# Side-chain replacements in a nanobody against holo-[acyl-carrier-protein] synthase

The target was holo-[acyl-carrier-protein] synthase from Planctomycetota.

Target sequence: MSILGHGIDLVDVERIEDMLDRHGARFLDRCFTVREQAYCESGGVQRAQRYAARFAAKEAVFKAIGTGLGEGMTWTQIEVVRADSGQPMIELRDEVAREATQIGISSWLVSLTHLSSHACASVIGIA

Starting nanobody, numbered sequentially along the chain: QVQLVETGGGLVQPGGSLRLSCAASGFTVSKYNMGWARQVPGKGLEWVSYINTNGKTGYQSSVKGRFTISRDNAKSTVYLQMNSLKPEDTAVYYCARDYGSGDSISPFGLVDYWGQGTQVTVSS

Here is the predicted structure of the unmutated complex.
Amino acid sequence: MSILGHGIDLVDVERIEDMLDRHGARFLDRCFTVREQAYCESGGVQRAQRYAARFAAKEAVFKAIGTGLGEGMTWTQIEVVRADSGQPMIELRDEVAREATQIGISSWLVSLTHLSSHACASVIGIA
Amino acid sequence: QVQLVETGGGLVQPGGSLRLSCAASGFTVSKYNMGWARQVPGKGLEWVSYINTNGKTGYQSSVKGRFTISRDNAKSTVYLQMNSLKPEDTAVYYCARDYGSGDSISPFGLVDYWGQGTQVTVSS
Repeated sequence: MSILGHGIDLVDVERIEDMLDRHGARFLDRCFTVREQAYCESGGVQRAQRYAARFAAKEAVFKAIGTGLGEGMTWTQIEVVRADSGQPMIELRDEVAREATQIGISSWLVSLTHLSSHACASVIGIA
Repeated sequence: QVQLVETGGGLVQPGGSLRLSCAASGFTVSKYNMGWARQVPGKGLEWVSYINTNGKTGYQSSVKGRFTISRDNAKSTVYLQMNSLKPEDTAVYYCARDYGSGDSISPFGLVDYWGQGTQVTVSS
């Protein structure tokens, strides 16, 4: 087992709240899949923290790959999904998946956490 | 109060150069990620380049090697030097402020302000 990339990101929840208030569906559809939106919208008072954690996870993936948002890539090509246990997992699609495969990454570890003010995500890409 | 004003667009022949300027006011430019996007006729908005608070830069593959983003914090201005221009670069160019982390390499996730745009036309 080889670690090929590690990414971490910290997101200010107030920034996410501002984006939700000012940009609404445009922001949501640009950055989050339908499944992610369904989960985050069910969060009640933690709605913004759920979005912030997922945004942090996507940024952390880009940092772990090291390429950033390349040609043909979109934010929704990185999806935070939940296992049956509730544990978060990373699914990649299309151009982002292709880039991860090119580097040799075959699976991901992810951890999410948040307070009311900030959300953080850590990801590890492994061979 | 936050304002981004782009200048420097115009008509240029293929192979020519232009320098775009984005004058920023109402905030400290060094505290935000800044970038350029463009609206190509008949297509959607696409990112072009970014510069982070830590000075890291990035470029869309179609412009890499030809365009250079820079920032002058003392003048509160962001620049895009565009060399070897092609007809495909014809677009309205927008300056953007991104509220993302200073080490972000993923532009336009958290853009909260845009400029009015400046037209660049590349034709013979």

The structures and binding effects described here were computed, not measured, and experiments might show otherwise.

## S106D and D112R

Predicted affinity fell sharply when the nanobody received S106D and D112R. In its CDR3 loop, S106 had hydrogen-bonded to target E59 and rested against F62 and W75, while D112 had only grazed target R22 and H23. The mutant could not be placed reliably, but an aspartate beside target E59 would plausibly be repelled.

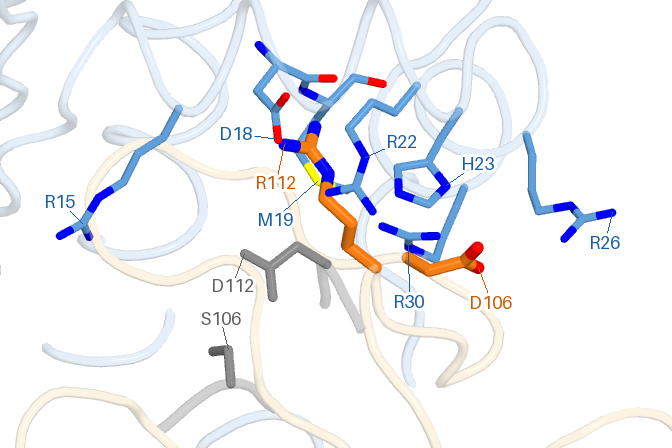
S106D and D112R, overlaid on the starting pose, with old side chains gray, new ones orange and target residues including R15, R22 and H23 blue. Each close-up shows one of several predicted models, with close polar atoms joined by dashes; the discussion ignores those that don't recur across predictions.

## S101L and L110A

With S101L and L110A in CDR3, the nanobody was a poorer predicted binder than the starting design. S101 had hydrogen-bonded to target D9, and L110 had lain against target M19, F27 and F55. No dependable complex emerged, though leucine lacks serine's hydroxyl and alanine would probably cover less of that hydrophobic patch.

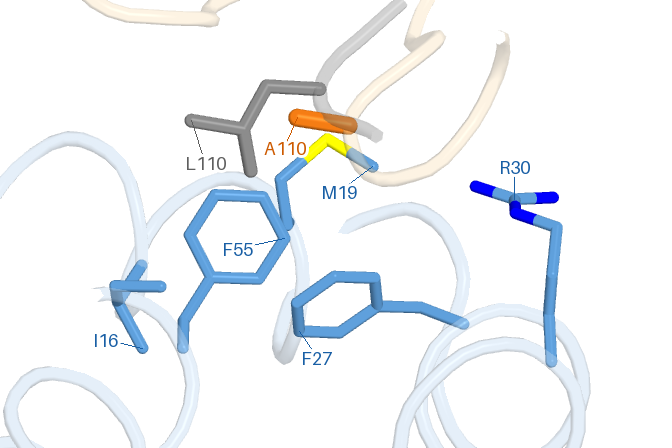
L110A among target M19, F27 and F55.

## Y99D and I105L

Computed binding went down with the CDR3 replacements Y99D and I105L. Y99 had leaned on target R15 and hydrogen-bonded to it through the backbone. I105 had made a backbone hydrogen bond to target E59 and fitted against F62, K63, G66 and G68. The mutant's geometry was uncertain, so neither the lost ring nor the shifted branch could be blamed.

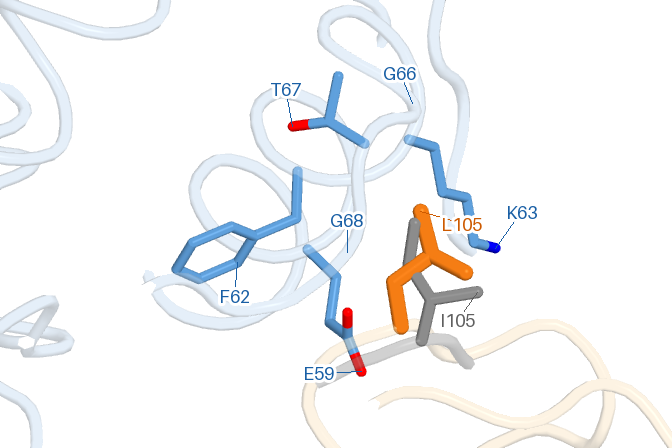
I105L beside target E59, F62, K63 and G68.

## Y99D and D103S

Pairing Y99D with D103S was predicted to be very harmful, and the starting design was kept. D103, in CDR3, had formed a salt bridge with target K63, although it also lay near the like charge of target D9. Losing that bridge along with the ring at 99 may have mattered, but no reliable arrangement was found to support this.

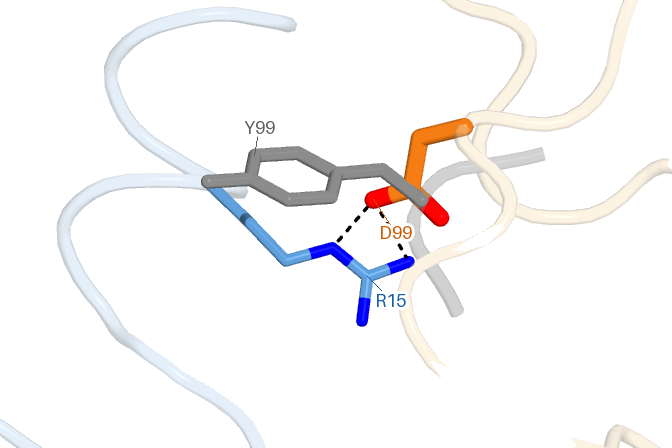
Y99D beside target R15.

## Y99F and I105V

The mutant carrying Y99F and I105V was predicted to bind far better and became the best design so far. F99 kept the contacts with target R15 and also reached V11, I16, M19 and F55, suggesting that a ring without a hydroxyl suited this largely nonpolar surface. V105 retained the isoleucine's contacts except with target G66. Binder Y32 and D98 also engaged target R15, although binder R97 came near its like charge. Neither replacement could be credited alone.

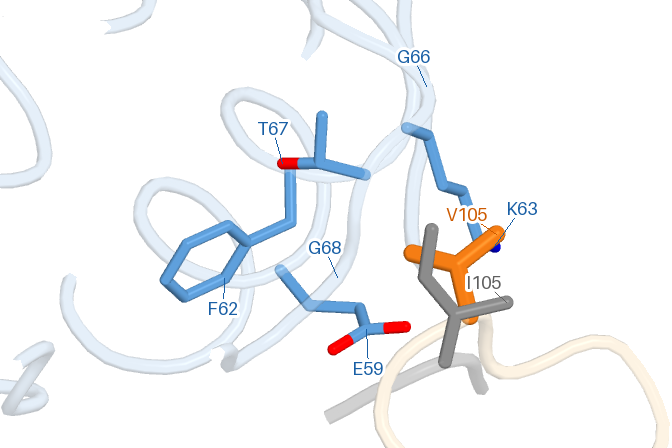
I105V with target E59, F62, K63, G66 and G68.

## F99V and G109F

Adding F99V and G109F to that design sent computed binding steeply down. V99 touched only target R15, giving up the ring's hydrophobic contacts. In CDR3, G109 had made backbone hydrogen bonds to target R30 and W75, whereas F109 pressed against target C31, F55, K58 and W75. Binder S106 also lost its hold on target L69. The new packing apparently did not repay these losses.

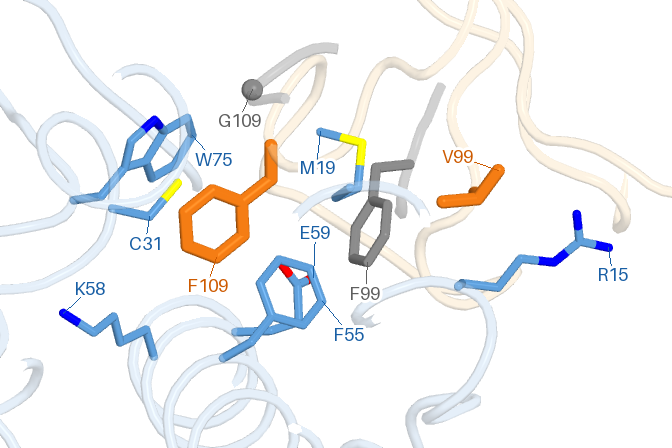
G109F and F99V among target R15, M19, C31, F55 and W75.

## F99L and V105H

F99L with V105H gave a poorer predicted binder than the best design so far. L99 held on to target R15 but missed the nonpolar surface that phenylalanine had reached. H105 preserved the valine's contacts and added a hydrogen bond between its backbone and that of target L69, so the lost packing at 99 seemed the likelier cause.

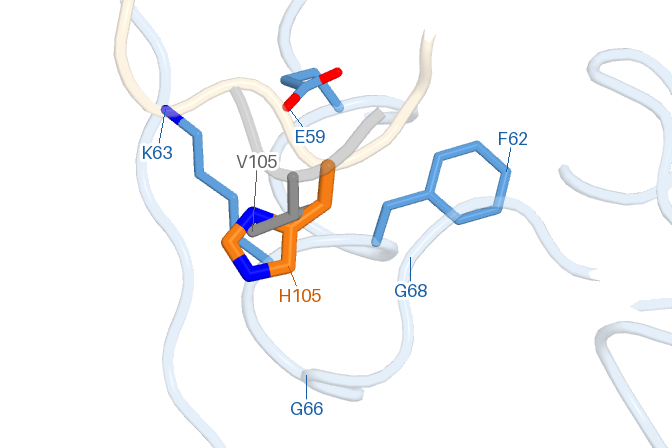
V105H near target E59, F62, K63 and G68.

## L110I and Y113N

Predicted affinity dropped greatly with L110I and Y113N, both in CDR3. L110 had nestled among target M19, F27, C31 and F55, while Y113 had hydrogen-bonded to target D18 and R22 and lain along the arginine. The mutant's placement was unresolved. Isoleucine, branching nearer the backbone, may have fitted poorly, and asparagine lacked tyrosine's reach.

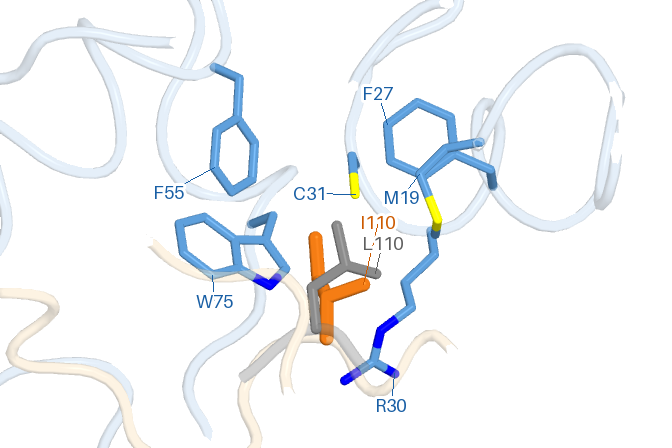
L110I among target M19, F27, C31 and F55.

## G100S and F108M

The CDR3 replacements G100S and F108M were predicted to be helpful, and both were carried forward. G100 had only brushed target R15, whereas S100 hydrogen-bonded to target E59, which lost its bond to the backbone of binder V105. Neither F108 nor M108 made a lasting contact. A hydroxyl donating to a carboxylate was thus the more evident explanation, though it was not tested alone.

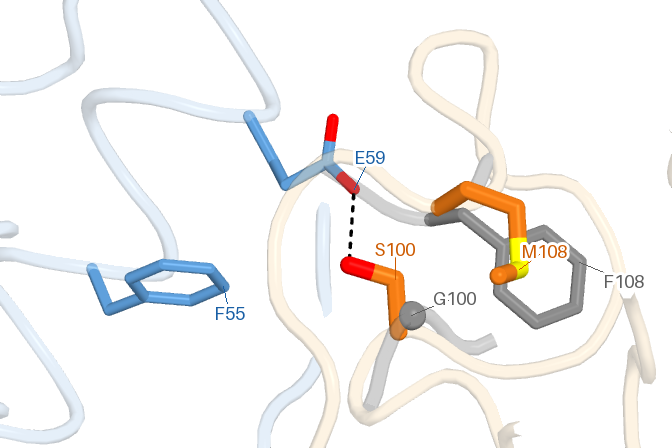
G100S and F108M with target F55 and E59.

## S106R and Y113W

Against this updated design, the mutant with S106R and Y113W was predicted to bind much worse. S106 had hydrogen-bonded to the backbone of target L69 and touched L69 and W75. R106 bonded instead to the backbone of target G68 and lay against F62 and L69. W113 scarcely reached target R22 and lost the tyrosine's hydrogen bonds, which probably contributed.

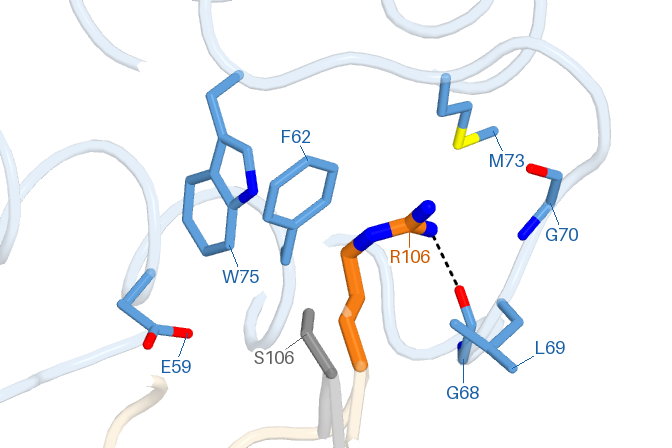
S106R beside target F62, G68, L69 and W75.

## F99E and Y113D

Predicted affinity fell with F99E and Y113D. E99 formed a salt bridge with target R15, and D113 formed one with target R22. However, most of the rings' packing disappeared, as did the bond from binder S100 to target E59. Charge pairing apparently could not make up the difference.

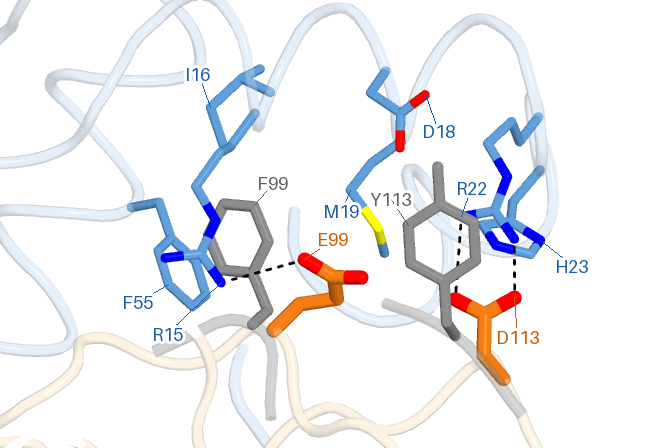
F99E and Y113D with target R15, D18, M19 and R22.

## S104G and L110I

S104G together with L110I made a much poorer predicted binder. S104, in CDR3, had hydrogen-bonded to target E59, and glycine offered no hydroxyl in its place. Isoleucine may again have suited the patch around target F27 less well than leucine, but the modelled complex was too uncertain to tell.

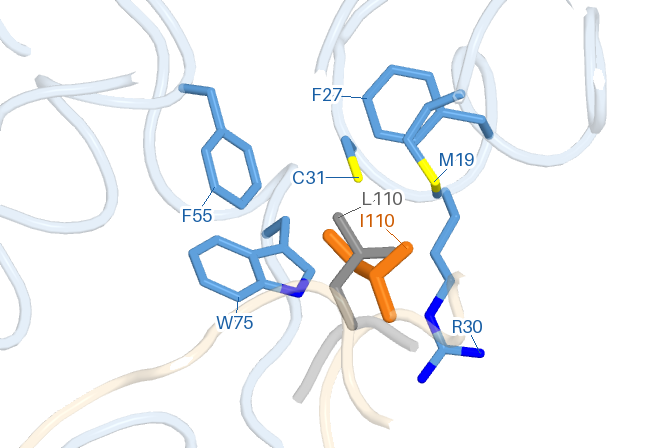
L110I with target M19, F27, R30, C31 and F55.

## S100T and S104I

Computed binding went far down with S100T and S104I. Both serines had hydrogen-bonded to target E59. T100 instead touched target W75, and I104 set a nonpolar side chain against E59, while binder V105 lost contact with target F62 and K63. A new backbone bond from binder S101 to the glutamate seemingly could not stand in for the serines.

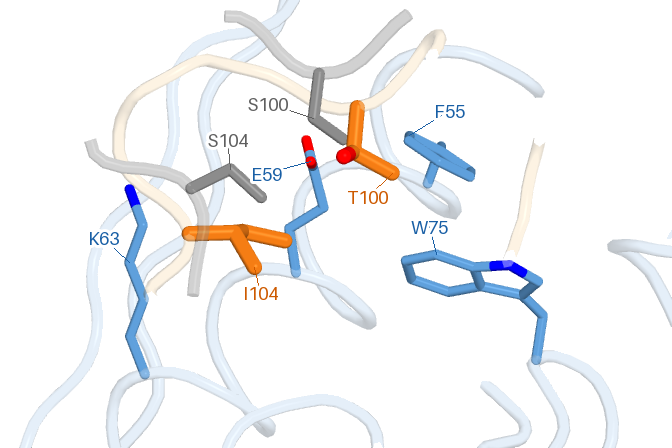
S104I and S100T near target E59, K63 and W75.

## F99D and D112L

The combination of F99D and D112L was predicted to be harmless but brought no clear gain, and it was not kept. D99 retained only the backbone bond to target R15 and contact with M19. D112 had formed a salt bridge with target R15 and a backbone bond to R22, whereas L112 lay against target M19 and H23 and made a backbone bond to R26. Binder S101 gained bonds to target D9 and E59 as binder S100 lost its own. These gains may have offset the missing ring.

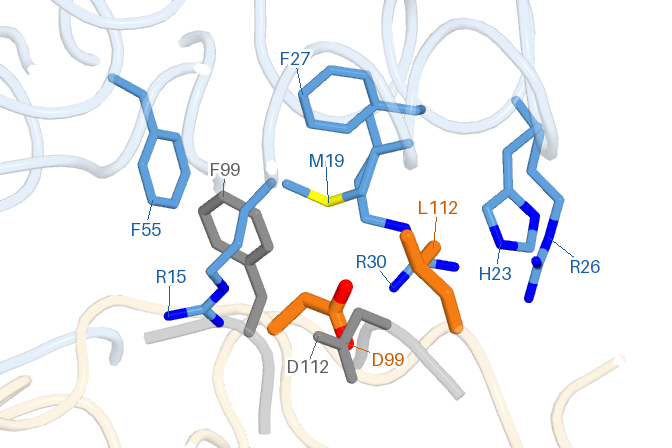
F99D and D112L among target R15, M19, H23 and R26.

## G58Q and S106V

Predicted affinity was essentially unchanged by G58Q and S106V, and neither was adopted. Binder position 58, in CDR2, had no persistent contact before or after. V106 gave up the hydrogen bond to target L69 but still touched L69 and W75 and added F62, perhaps an even exchange.

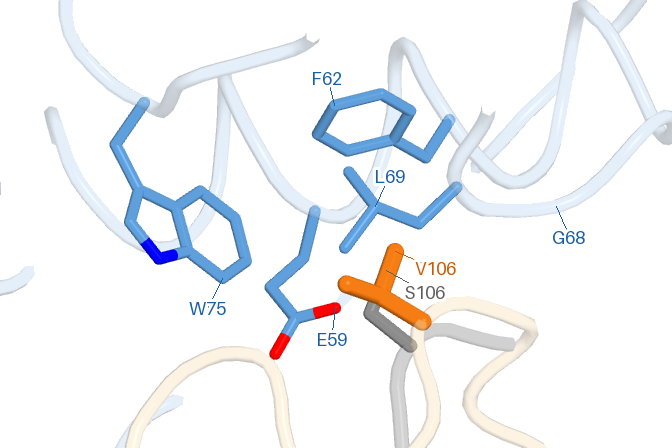
S106V beside target F62, L69 and W75.

## S100T and D112G

The mutant with S100T and D112G was predicted to bind far worse than the best design so far. Glycine removed the carboxylate that had paired with target R15, and threonine's extra methyl may have disturbed the bond from position 100 to target E59. Without a trustworthy structure, both explanations remained conjecture.

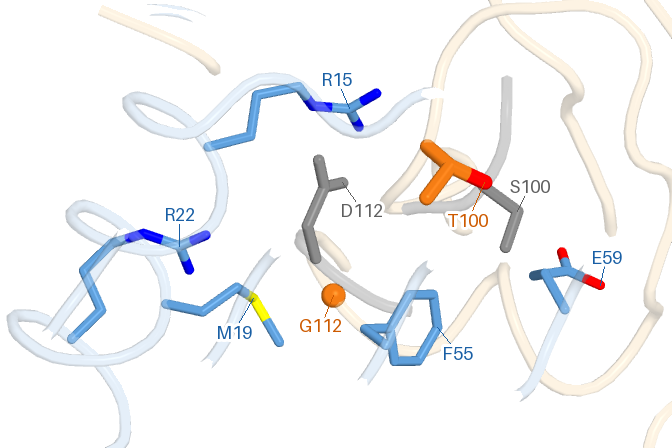
D112G and S100T, overlaid on the earlier design's pose, with target R15, R22 and E59.

## The resulting design

The best design overall carried Y99F, G100S, I105V and F108M. It was predicted to bind far better than the starting nanobody, and its interface was modelled with moderate confidence.

Final sequence: QVQLVETGGGLVQPGGSLRLSCAASGFTVSKYNMGWARQVPGKGLEWVSYINTNGKTGYQSSVKGRFTISRDNAKSTVYLQMNSLKPEDTAVYYCARDFSSGDSVSPMGLVDYWGQGTQVTVSS

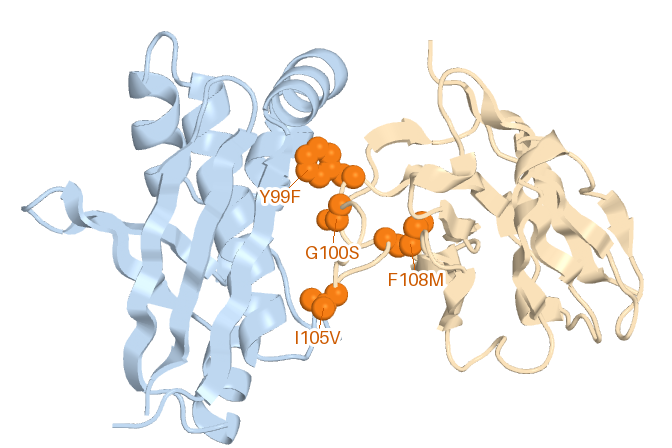
The whole final complex, with the target pale blue, the binder pale orange and the side chains changed from the start as orange spheres.

## What the predictions favored

The predictions favored an interface carried by CDR3. Its hydrophobic anchors were phenylalanine at 99 against target V11, I16, M19 and F55, leucine at 110 against target M19, F27, C31 and F55, and valine at 105 beside target F62. Its polar contacts came from serines at 100 and 104 facing target E59, aspartates at 103 and 112 facing target K63 and R15, and tyrosine at 113 facing target D18 and R22.

Because replacements came in pairs, individual preferences remained inferences. The predictions disfavored charge at binder position 106, bulk at 109, branching at 100 or 104, and each substitute tried for L110 or Y113. Small neutral side chains suited 106, and losing the ring at 99 was tolerated only alongside leucine at 112.